The target is a cyclase from Bacteroidota, possibly a single domain of it.

Target sequence: MATTIINSHKVESFAKWKQGFDAGESMRAQVGIIIKGVYQSVDDENHITVISEVPNADITRAILTGPGMKANMEKSGIISEPEIKILNQAI

Starting antibody Fv, numbered sequentially along each chain: VH: QVQLVQSGAEVKKPGASVKVSCKASGYNSNLAGINWVRQAPGQGLEWMGWIKPNNGKTNYAQKVQGRVTMTADTSTSTAYMDLRSLRSDDTAVYYCARPVLEFVGGGFVLTFVWGQGTTVTVSS VL: DIVMTQTPLSLSVTPGQPASISCKSSQSDDDDYLALYLYWYLQKPGQPPQLLIYEASNRYSGVPDRFSGSGSGTDFTLKISRVEAEDVGIYYCMQTLGLPLTFGQGTKVEIK

The predicted pose of the binder on its target:
């Protein structure tokens, strides 16, 4: 039913990234995006992975490339290309 | 495309209740919130609250807390707003609205779809 | 609650002349995130609000280029470079950064 997204990226700092992440919570709740977890790499606390559920796979592919996303990434201190997996649950 | 169709106009006396419906067509997700916004004659827009259909979670504006119940029936894609103990200052057009992701200009944009509005008149 | 304050509350504009509407918030983030959640709507008589601008400065599909939005922090502006008869109505800013969702008081634009 819902689509699972795993996305990872490097950030300038976790604290700066978290400010932008927290600013988005109200809108995520409105559109039905559920955060399943936020993780830091054991080797690099500024290598962030987010697992989320989203309402639609086709729309999800475009969210991360939309006009507001690039500005949000820059403001949040994201310094690498995101690594994104868009997944259906198999089991 | 998502469309929101609301129930028809209502005339009520003070102390009565009104239940406005909002049916989504072309919509198959039950994760997004349904917002209710009202507008008294000659006044601005006032958010009343929202409901998340998949779990029934609600958040109500303080002004209507205790008098409003928002519900949703995911099997019929219909949200409801029940306002009790009506007063003359509840006279308004009541809108449902929900966020949607729309594809425009080569990317997705977060917008809101609004119902056509339901006029509720409370008069003696 | 985030309070959105619009000025002026009413504008009477000669056709073909510019109009400018200000929207100020009571709160801002240190990193200026409000702009990403700032919308402008036009409500024509008897109609629900219709979207003009999203993310403070991006025109929605089909909106004429005489409409432009700008601003950052707590201060936002909607401009109409040449007001036309079809632009008459009430303009609202709205924020979705926080709950409750809040609107400015509205700015009525009319032709004189």
């Amino acid at each position: 039913m819902a689509t699972t997204i795993i996305n990872s990226h490097k950030v300038e700092s976790f604290a700066k990234w978290k400010q932008g992440f927290d600013a988005g919570e109200s809108m995520r709740a409105q559109v039905g995006i559920i955060i399943k977890g936020v993780y830091q790499s054991v080797d690099d606390e500024n290598h962030i992975t987010v697992i989320s559920e989203v309402p639609n796979a086709d729309i999800t592919r475009a969210i991360l490339t939309g006009p507001g996303m690039k500005a949000n990434m820059e403001k949040s201190g994201i310094i690498s290309e995101p690594e994104i997996k868009i997944l259906n649950q198999a089991i | 495309q998502v469309q929101l169709v609301q129930s028809g106009a209502e005339v009520k006396k003070p102390g009565a209740s009104v239940k406005v419906s909002c049916k989504a067509s072309g919509y198959n997700s039950n994760l997004a919130g349904i917002n209710w916004v009202r507008q008294a004659p000659g006044q601005g827009l006032e958010w009343m609250g929202w409901i998340k259909p998949n779990n029934g979670k609600t958040n109500y504006a303080q002004k209507v807390q205790g008098r409003v119940t928002m519900t949703a029936d995911t099997s019929t894609s219909t949200a409801y707003m029940d306002l009790r103990s009506l007063r003359s200052d509840d006279t308004a057009v009541y809108y449902c609205a929900r966020p949607v992701l729309e594809f425009v200009g080569g990317g997705f944009v977060l917008t809101f779809v609004w119902g056509q509005g339901t006029t509720v008149t409370v008069s003696s | 609650d985030i309070v959105m304050t619009q000025t002026p509350l009413s504008l009477s504009v000669t056709p073909g002349q510019p109009a400018s509407i200000s929207c100020k918030s009571s709160q801002s983030d240190d990193d200026d995130y409000l702009a990403l959640y700032l919308y402008w709507y036009l409500q024509k008589p008897g109609q629900p609000p219709q979207l003009l601008i999203y993310e403070a400065s991006n025109r929605y599909s089909g909106v004429p280029d005489r409409f432009s939005g700008s601003g950052s922090g707590t201060d936002f502006t909607l401009k109409i470079s040449r007001v036309e008869a079809e632009d008459v109505g009430i303009y609202y800013c709205m924020q979705t950064l926080g709950l409750p969702l809040t609107f400015g008081q509205g700015t009525k634009v009319e032709i004189k």

All structures were computed, and each outcome reflects a comparison of predicted interfaces rather than a measurement.

The first mutant, heavy-chain S29L, replaced a CDR-H1 serine that grazed target P55. It ranked about level with the starting design, which stayed the reference. The leucine found no steady partner. Heavy-chain N54 gained contact with target I34 while heavy-chain L31 lost target G32 and P55, changes that may have offset each other.

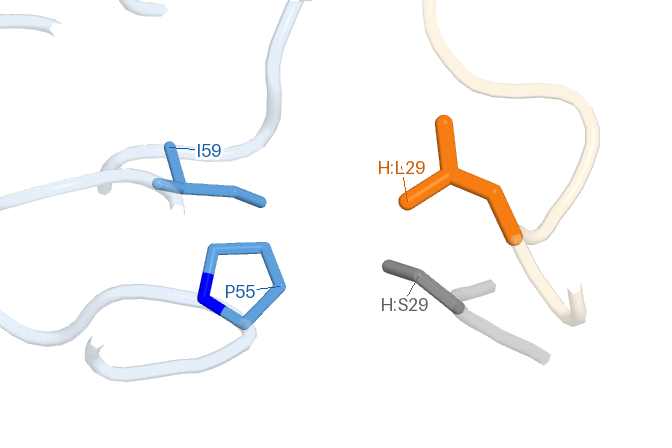
Heavy-chain S29L near target P55 and I59, with the old side chain in gray, the new one in orange and target residues in blue. Only one of the repeated predictions is pictured each time, with dashes for its possible hydrogen bonds; only those that persist from model to model count as bonds in the text.

Heavy-chain P99Y changed a CDR-H3 proline that lay against target Q30 and V31. The mutant came out ahead in the prediction and became the reference. Tyrosine kept both contacts and also reached target M27, while heavy-chain L101 and F108 picked up target D58, though a few contacts elsewhere were lost. The larger ring probably covered more of this helix, and methionine is a good partner for an aromatic face.

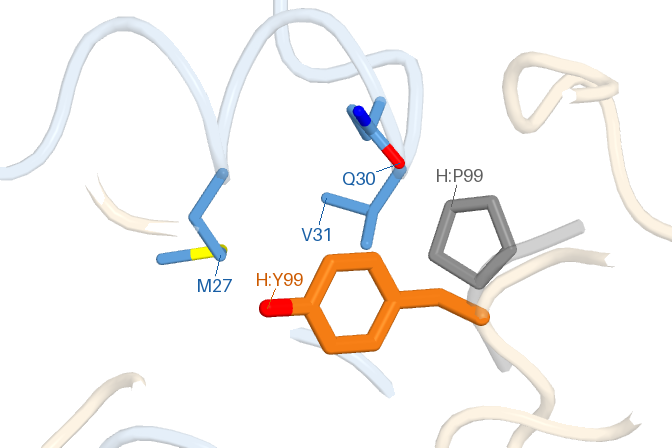
Heavy-chain P99Y with target M27, Q30 and V31.

Light-chain Y37L altered a CDR-L1 tyrosine that also rested on target M27. The predicted effect was strongly negative, and the mutation was dropped. No reliable binding pose emerged. Leucine is hydrophobic, but it may have lacked the reach and flat surface needed to cover the methionine.

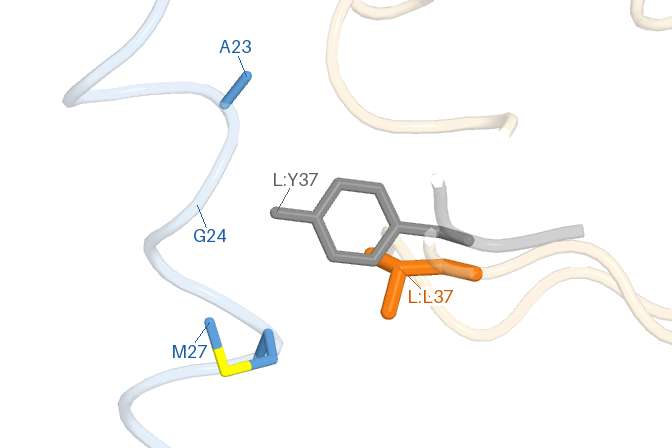
Light-chain Y37L overlaid on the reference pose, with target A23, G24 and M27.

Heavy-chain G33E added a side chain to a CDR-H1 glycine whose backbone hydrogen-bonded to the backbone of target Q30. It ranked far lower and was discarded. The complex could not be modelled with confidence. A backbone-to-backbone bond requires close approach, which probably left little room for a long, charged side chain.

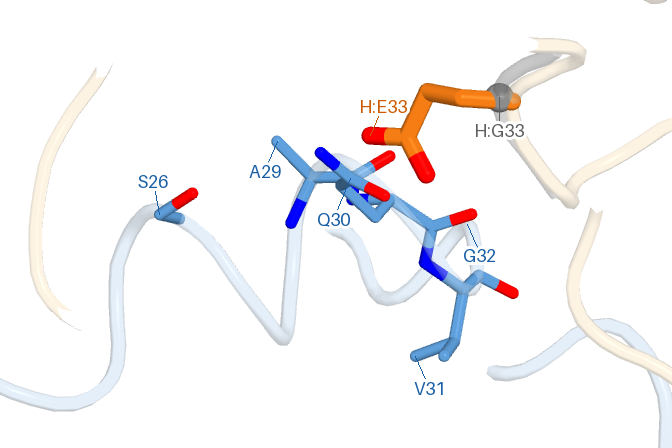
Heavy-chain G33E overlaid on the reference pose, with target S26 and A29 through G32.

Light-chain Y37V put a small, branched residue in place of the tyrosine on target M27. This mutant fell far behind in the prediction and was not kept. As with leucine, its placement on the target was uncertain, suggesting that hydrophobic character alone could not replace the ring.

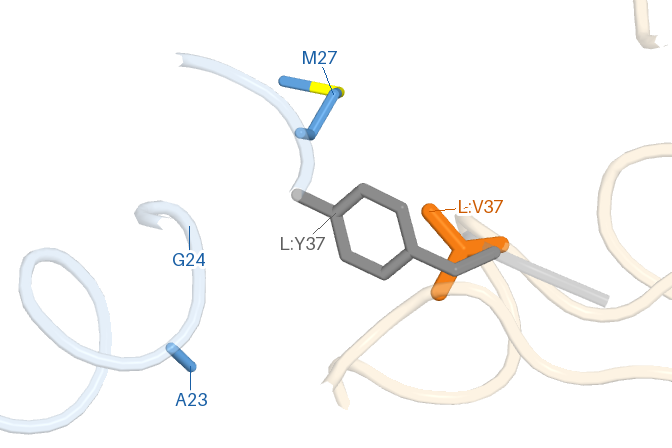
Light-chain Y37V with target A23, G24 and M27.

Light-chain Y33R replaced a CDR-L1 tyrosine that touched target Q19, G20, A23, N72 and K75 and hydrogen-bonded to target S76 and the G20 backbone. The mutation was predicted to diminish binding sharply, so the tyrosine stayed. There was no dependable pose to inspect. A flexible arginine may have fitted poorly between these two helices, with its positive charge close to target K75.

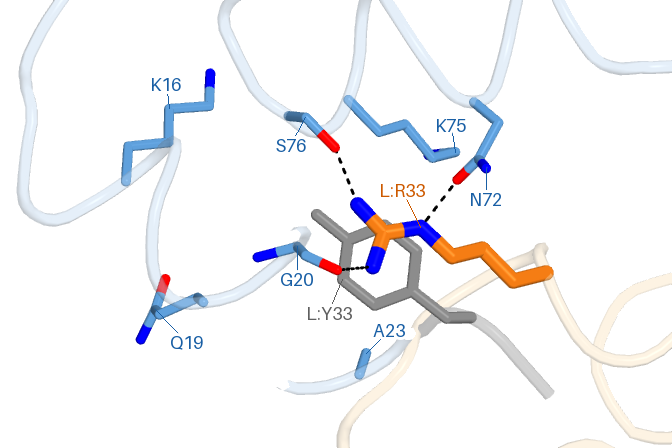
Light-chain Y33R with target Q19, G20, A23, N72, K75 and S76.

Light-chain Y33E tried the opposite charge at the same tyrosine, beside target G20 and K75. It too ranked far below the reference and was set aside. Although glutamate could in principle pair with the lysine, no convincing complex formed in the model. Losing the ring therefore seemed to matter more than the sign of the charge.

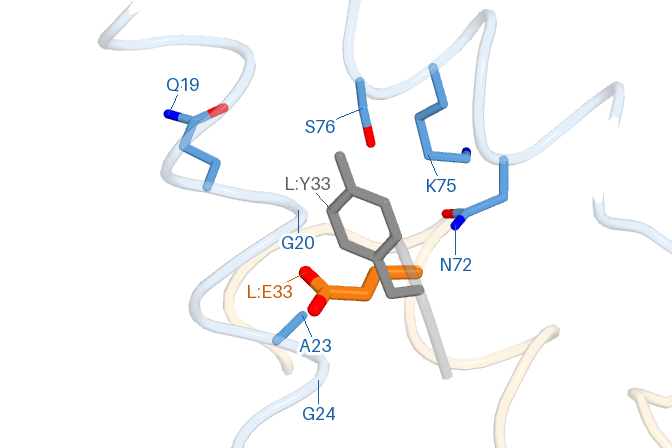
Light-chain Y33E overlaid on the reference pose, with target Q19, G20, A23, N72, K75 and S76.

Light-chain Y33Q offered an uncharged hydrogen-bonding group in place of the tyrosine that bonded to target G20 and S76. It was expected to hurt badly and was not carried forward. The pose was again unresolved. The small target residues G20 and A23 present a shallow surface that probably suits a flat ring better than a flexible polar chain.

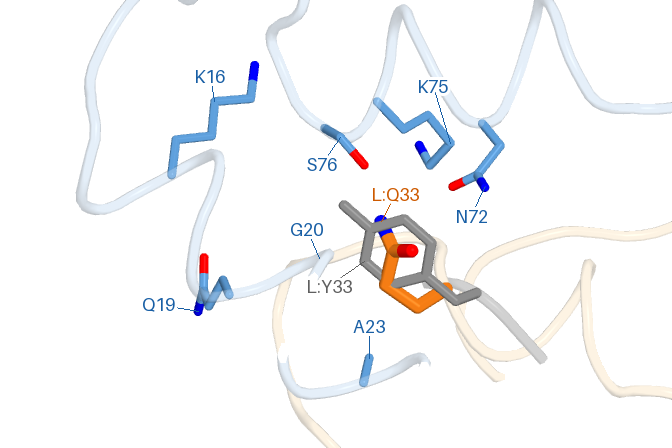
Light-chain Y33Q with target Q19, G20, A23, N72, K75 and S76.

Heavy-chain K52F exchanged a CDR-H2 lysine that only brushed target A29. The predicted effect was neutral, and the reference kept its lysine. Phenylalanine settled against target G32, and heavy-chain L110 made contact with target M27. Since two such different side chains fared alike, this position seemed to contribute little.

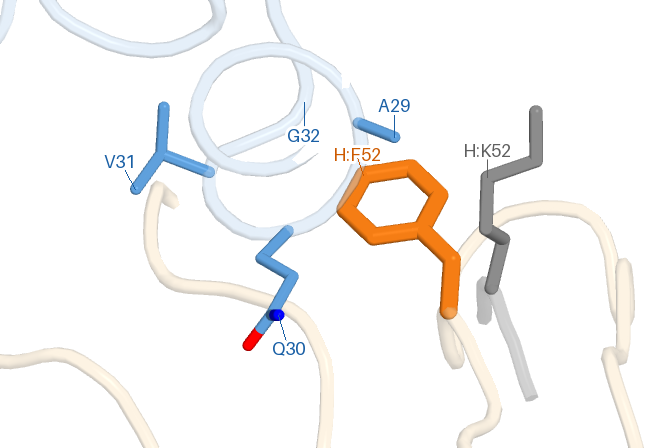
Heavy-chain K52F with target A29, Q30, V31 and G32.

The next mutant combined heavy-chain K52F with light-chain Y33M+L101W. The lysine had skimmed target A29, the tyrosine had spanned target G20 and K75, and the CDR-L3 leucine had made marginal contact with target Q30. The combination came out far behind in the prediction, and none of it was kept. It gave no trustworthy pose. Heavy-chain K52F had been neutral alone, and loss of the light-chain Y33 ring fitted the earlier pattern, but the bulky tryptophan could also have been responsible.

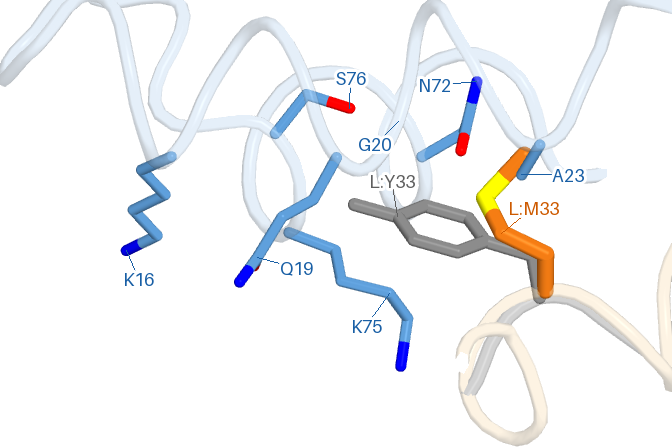
Light-chain Y33M overlaid on the reference pose, with target Q19, G20, A23, N72, K75 and S76.

Light-chain Y33F+T96N removed the hydroxyl that could bond to target G20 and S76 and replaced a CDR-L3 threonine that just reached target S26. The pair was predicted to boost binding and became the reference. Phenylalanine covered essentially the same patch without the hydrogen bonds, while asparagine formed a new one to target Q30. Amide side chains pair well because each can both donate and accept. The gain could not be assigned to either mutation, but the hydroxyl appeared dispensable in this combination.

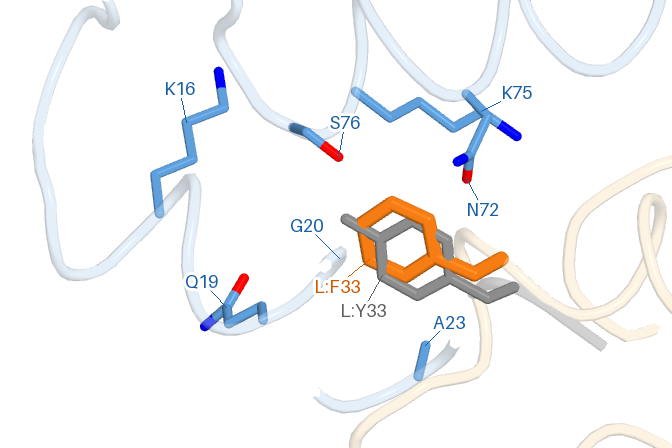
Light-chain Y33F with target Q19, G20, A23, N72, K75 and S76.

Heavy-chain L101A+F108W was tested together with light-chain G98K. In CDR-H3, the leucine had touched target D58 and I59 and the phenylalanine target D58 and A62, while the CDR-L3 glycine had grazed target S26. The mutant ranked higher, and all three mutations entered the reference. Alanine kept the leucine's partners, tryptophan extended to target R61, and lysine remained at the margin. Light-chain Y54 and L99 also gained target P67 and Q30, respectively. A broad indole beside an arginine, with a smaller neighbour making room, was a plausible explanation, though no mutation was tested alone.

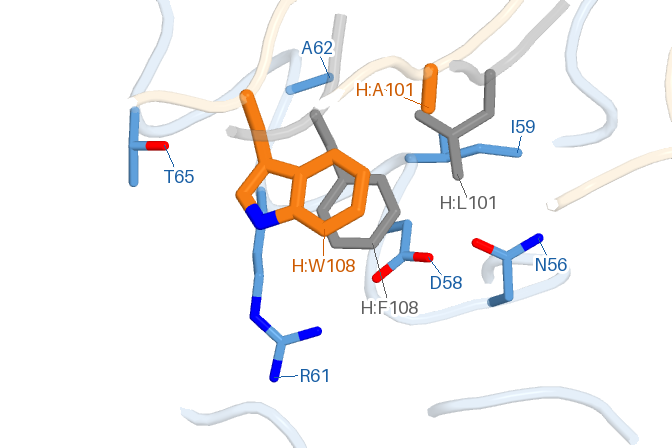
Heavy-chain F108W and L101A with target D58, I59, R61 and A62.

Heavy-chain L31P was paired with light-chain F33V. The CDR-H1 leucine had rested on target P55, and the phenylalanine on target Q19, G20, A23 and K75. The predicted effect was large and negative, leaving the reference unchanged. Proline still touched target P55, but valine retained only target K75. Losing the helix around target G20 was the likelier cause, although proline may also have strained CDR-H1.

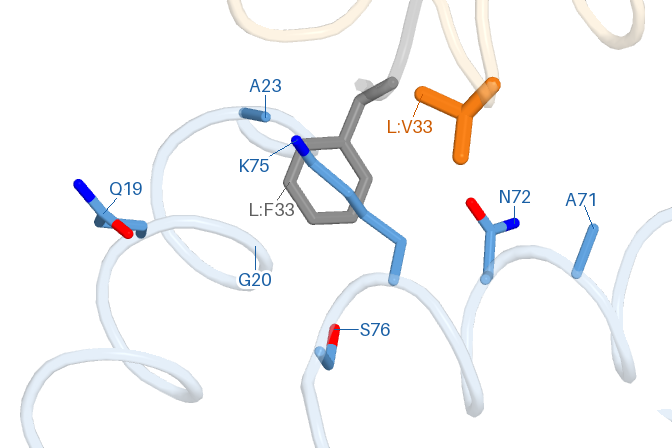
Light-chain F33V with target Q19, G20, A23 and K75.

Heavy-chain L110W enlarged a CDR-H3 leucine seated among target M27, V31, A62 and I63. It ranked much lower and was dropped. Tryptophan reached target I59 but lost I63, and heavy-chain A101 came away from target D58 and I59. The indole was probably too large for this hydrophobic patch and displaced nearby parts of the loop.

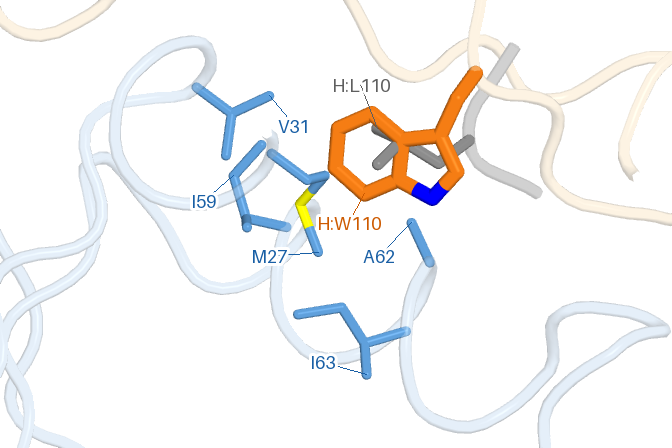
Heavy-chain L110W with target M27, V31, I59, A62 and I63.

Light-chain D30F changed a CDR-L1 aspartate that had no lasting contact with the target. The mutation was expected to help and was adopted into the reference. Phenylalanine lay against target D22 and A23, although light-chain D32 lost a backbone hydrogen bond with target K75. The ring probably added useful coverage of the helix, and removing a negative charge near target D22 may also have contributed.

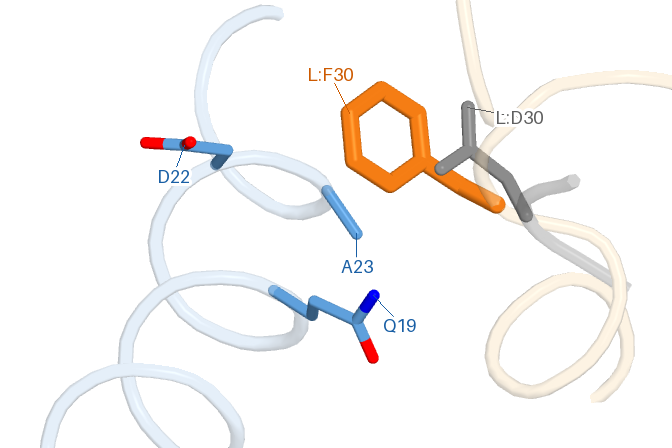
Light-chain D30F with target Q19, D22 and A23.

Heavy-chain L110F placed a ring smaller than tryptophan where leucine touched target M27, V31 and I63. It came out behind in the prediction, less severely than tryptophan had, and leucine was retained. Phenylalanine added target I59 and A62, but heavy-chain W50 and light-chain L99 lost contact with target Q30, and light-chain N96 lost its hydrogen bond to it. The extra bulk seemed to improve local coverage at the expense of the fit around that glutamine.

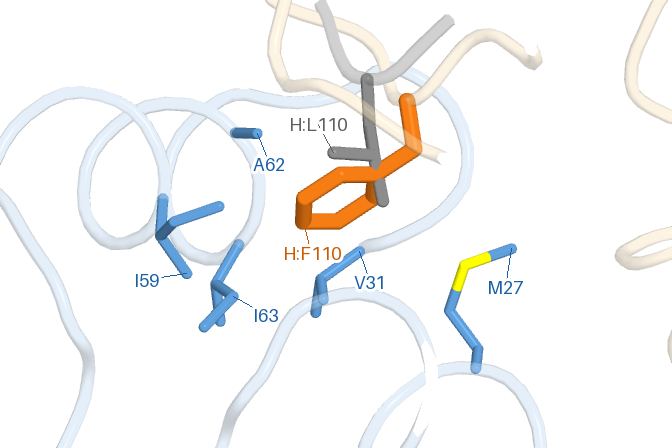
Heavy-chain L110F with target M27, V31, I59, A62 and I63.

The best design overall carried heavy-chain P99Y+L101A+F108W and light-chain D30F+Y33F+T96N+G98K. It ranked far above the starting design, with a confidently predicted interface.

Final sequence: VH: QVQLVQSGAEVKKPGASVKVSCKASGYNSNLAGINWVRQAPGQGLEWMGWIKPNNGKTNYAQKVQGRVTMTADTSTSTAYMDLRSLRSDDTAVYYCARYVAEFVGGGWVLTFVWGQGTTVTVSS VL: DIVMTQTPLSLSVTPGQPASISCKSSQSDFDDFLALYLYWYLQKPGQPPQLLIYEASNRYSGVPDRFSGSGSGTDFTLKISRVEAEDVGIYYCMQNLKLPLTFGQGTKVEIK

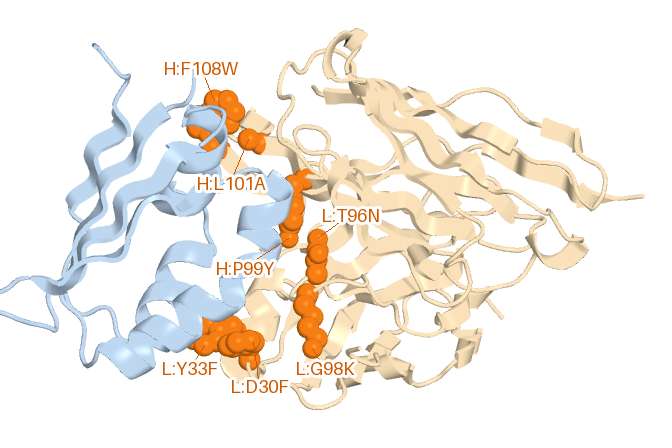
The final complex, with the target in pale blue, the binder in pale orange and side chains that differ from the start as orange spheres.

The predictions favored aromatic rings laid along the target's helices. Heavy-chain Y99 and light-chain Y37 covered target M27, while light-chain F30 and an aromatic at light-chain position 33 covered the stretch from target Q19 to A23, with the latter also reaching target K75. Target Q30 appeared to be the polar anchor, hydrogen-bonded by the heavy-chain G33 backbone, heavy-chain N35 and light-chain N96. Near target D58 to A62, the preferred design had heavy-chain W108 beside a small A101, though these were only tested as part of a group.

The predictions argued against non-aromatic replacements at light-chain positions 33 and 37, and against a long, charged side chain at heavy-chain G33. Added bulk made no clear difference at heavy-chain positions 29 and 52. At heavy-chain position 110, among target M27, V31 and I63, they favored leucine over either larger ring, so a bigger side chain seemed worthwhile only where it left the neighbouring fit, especially around target Q30, intact.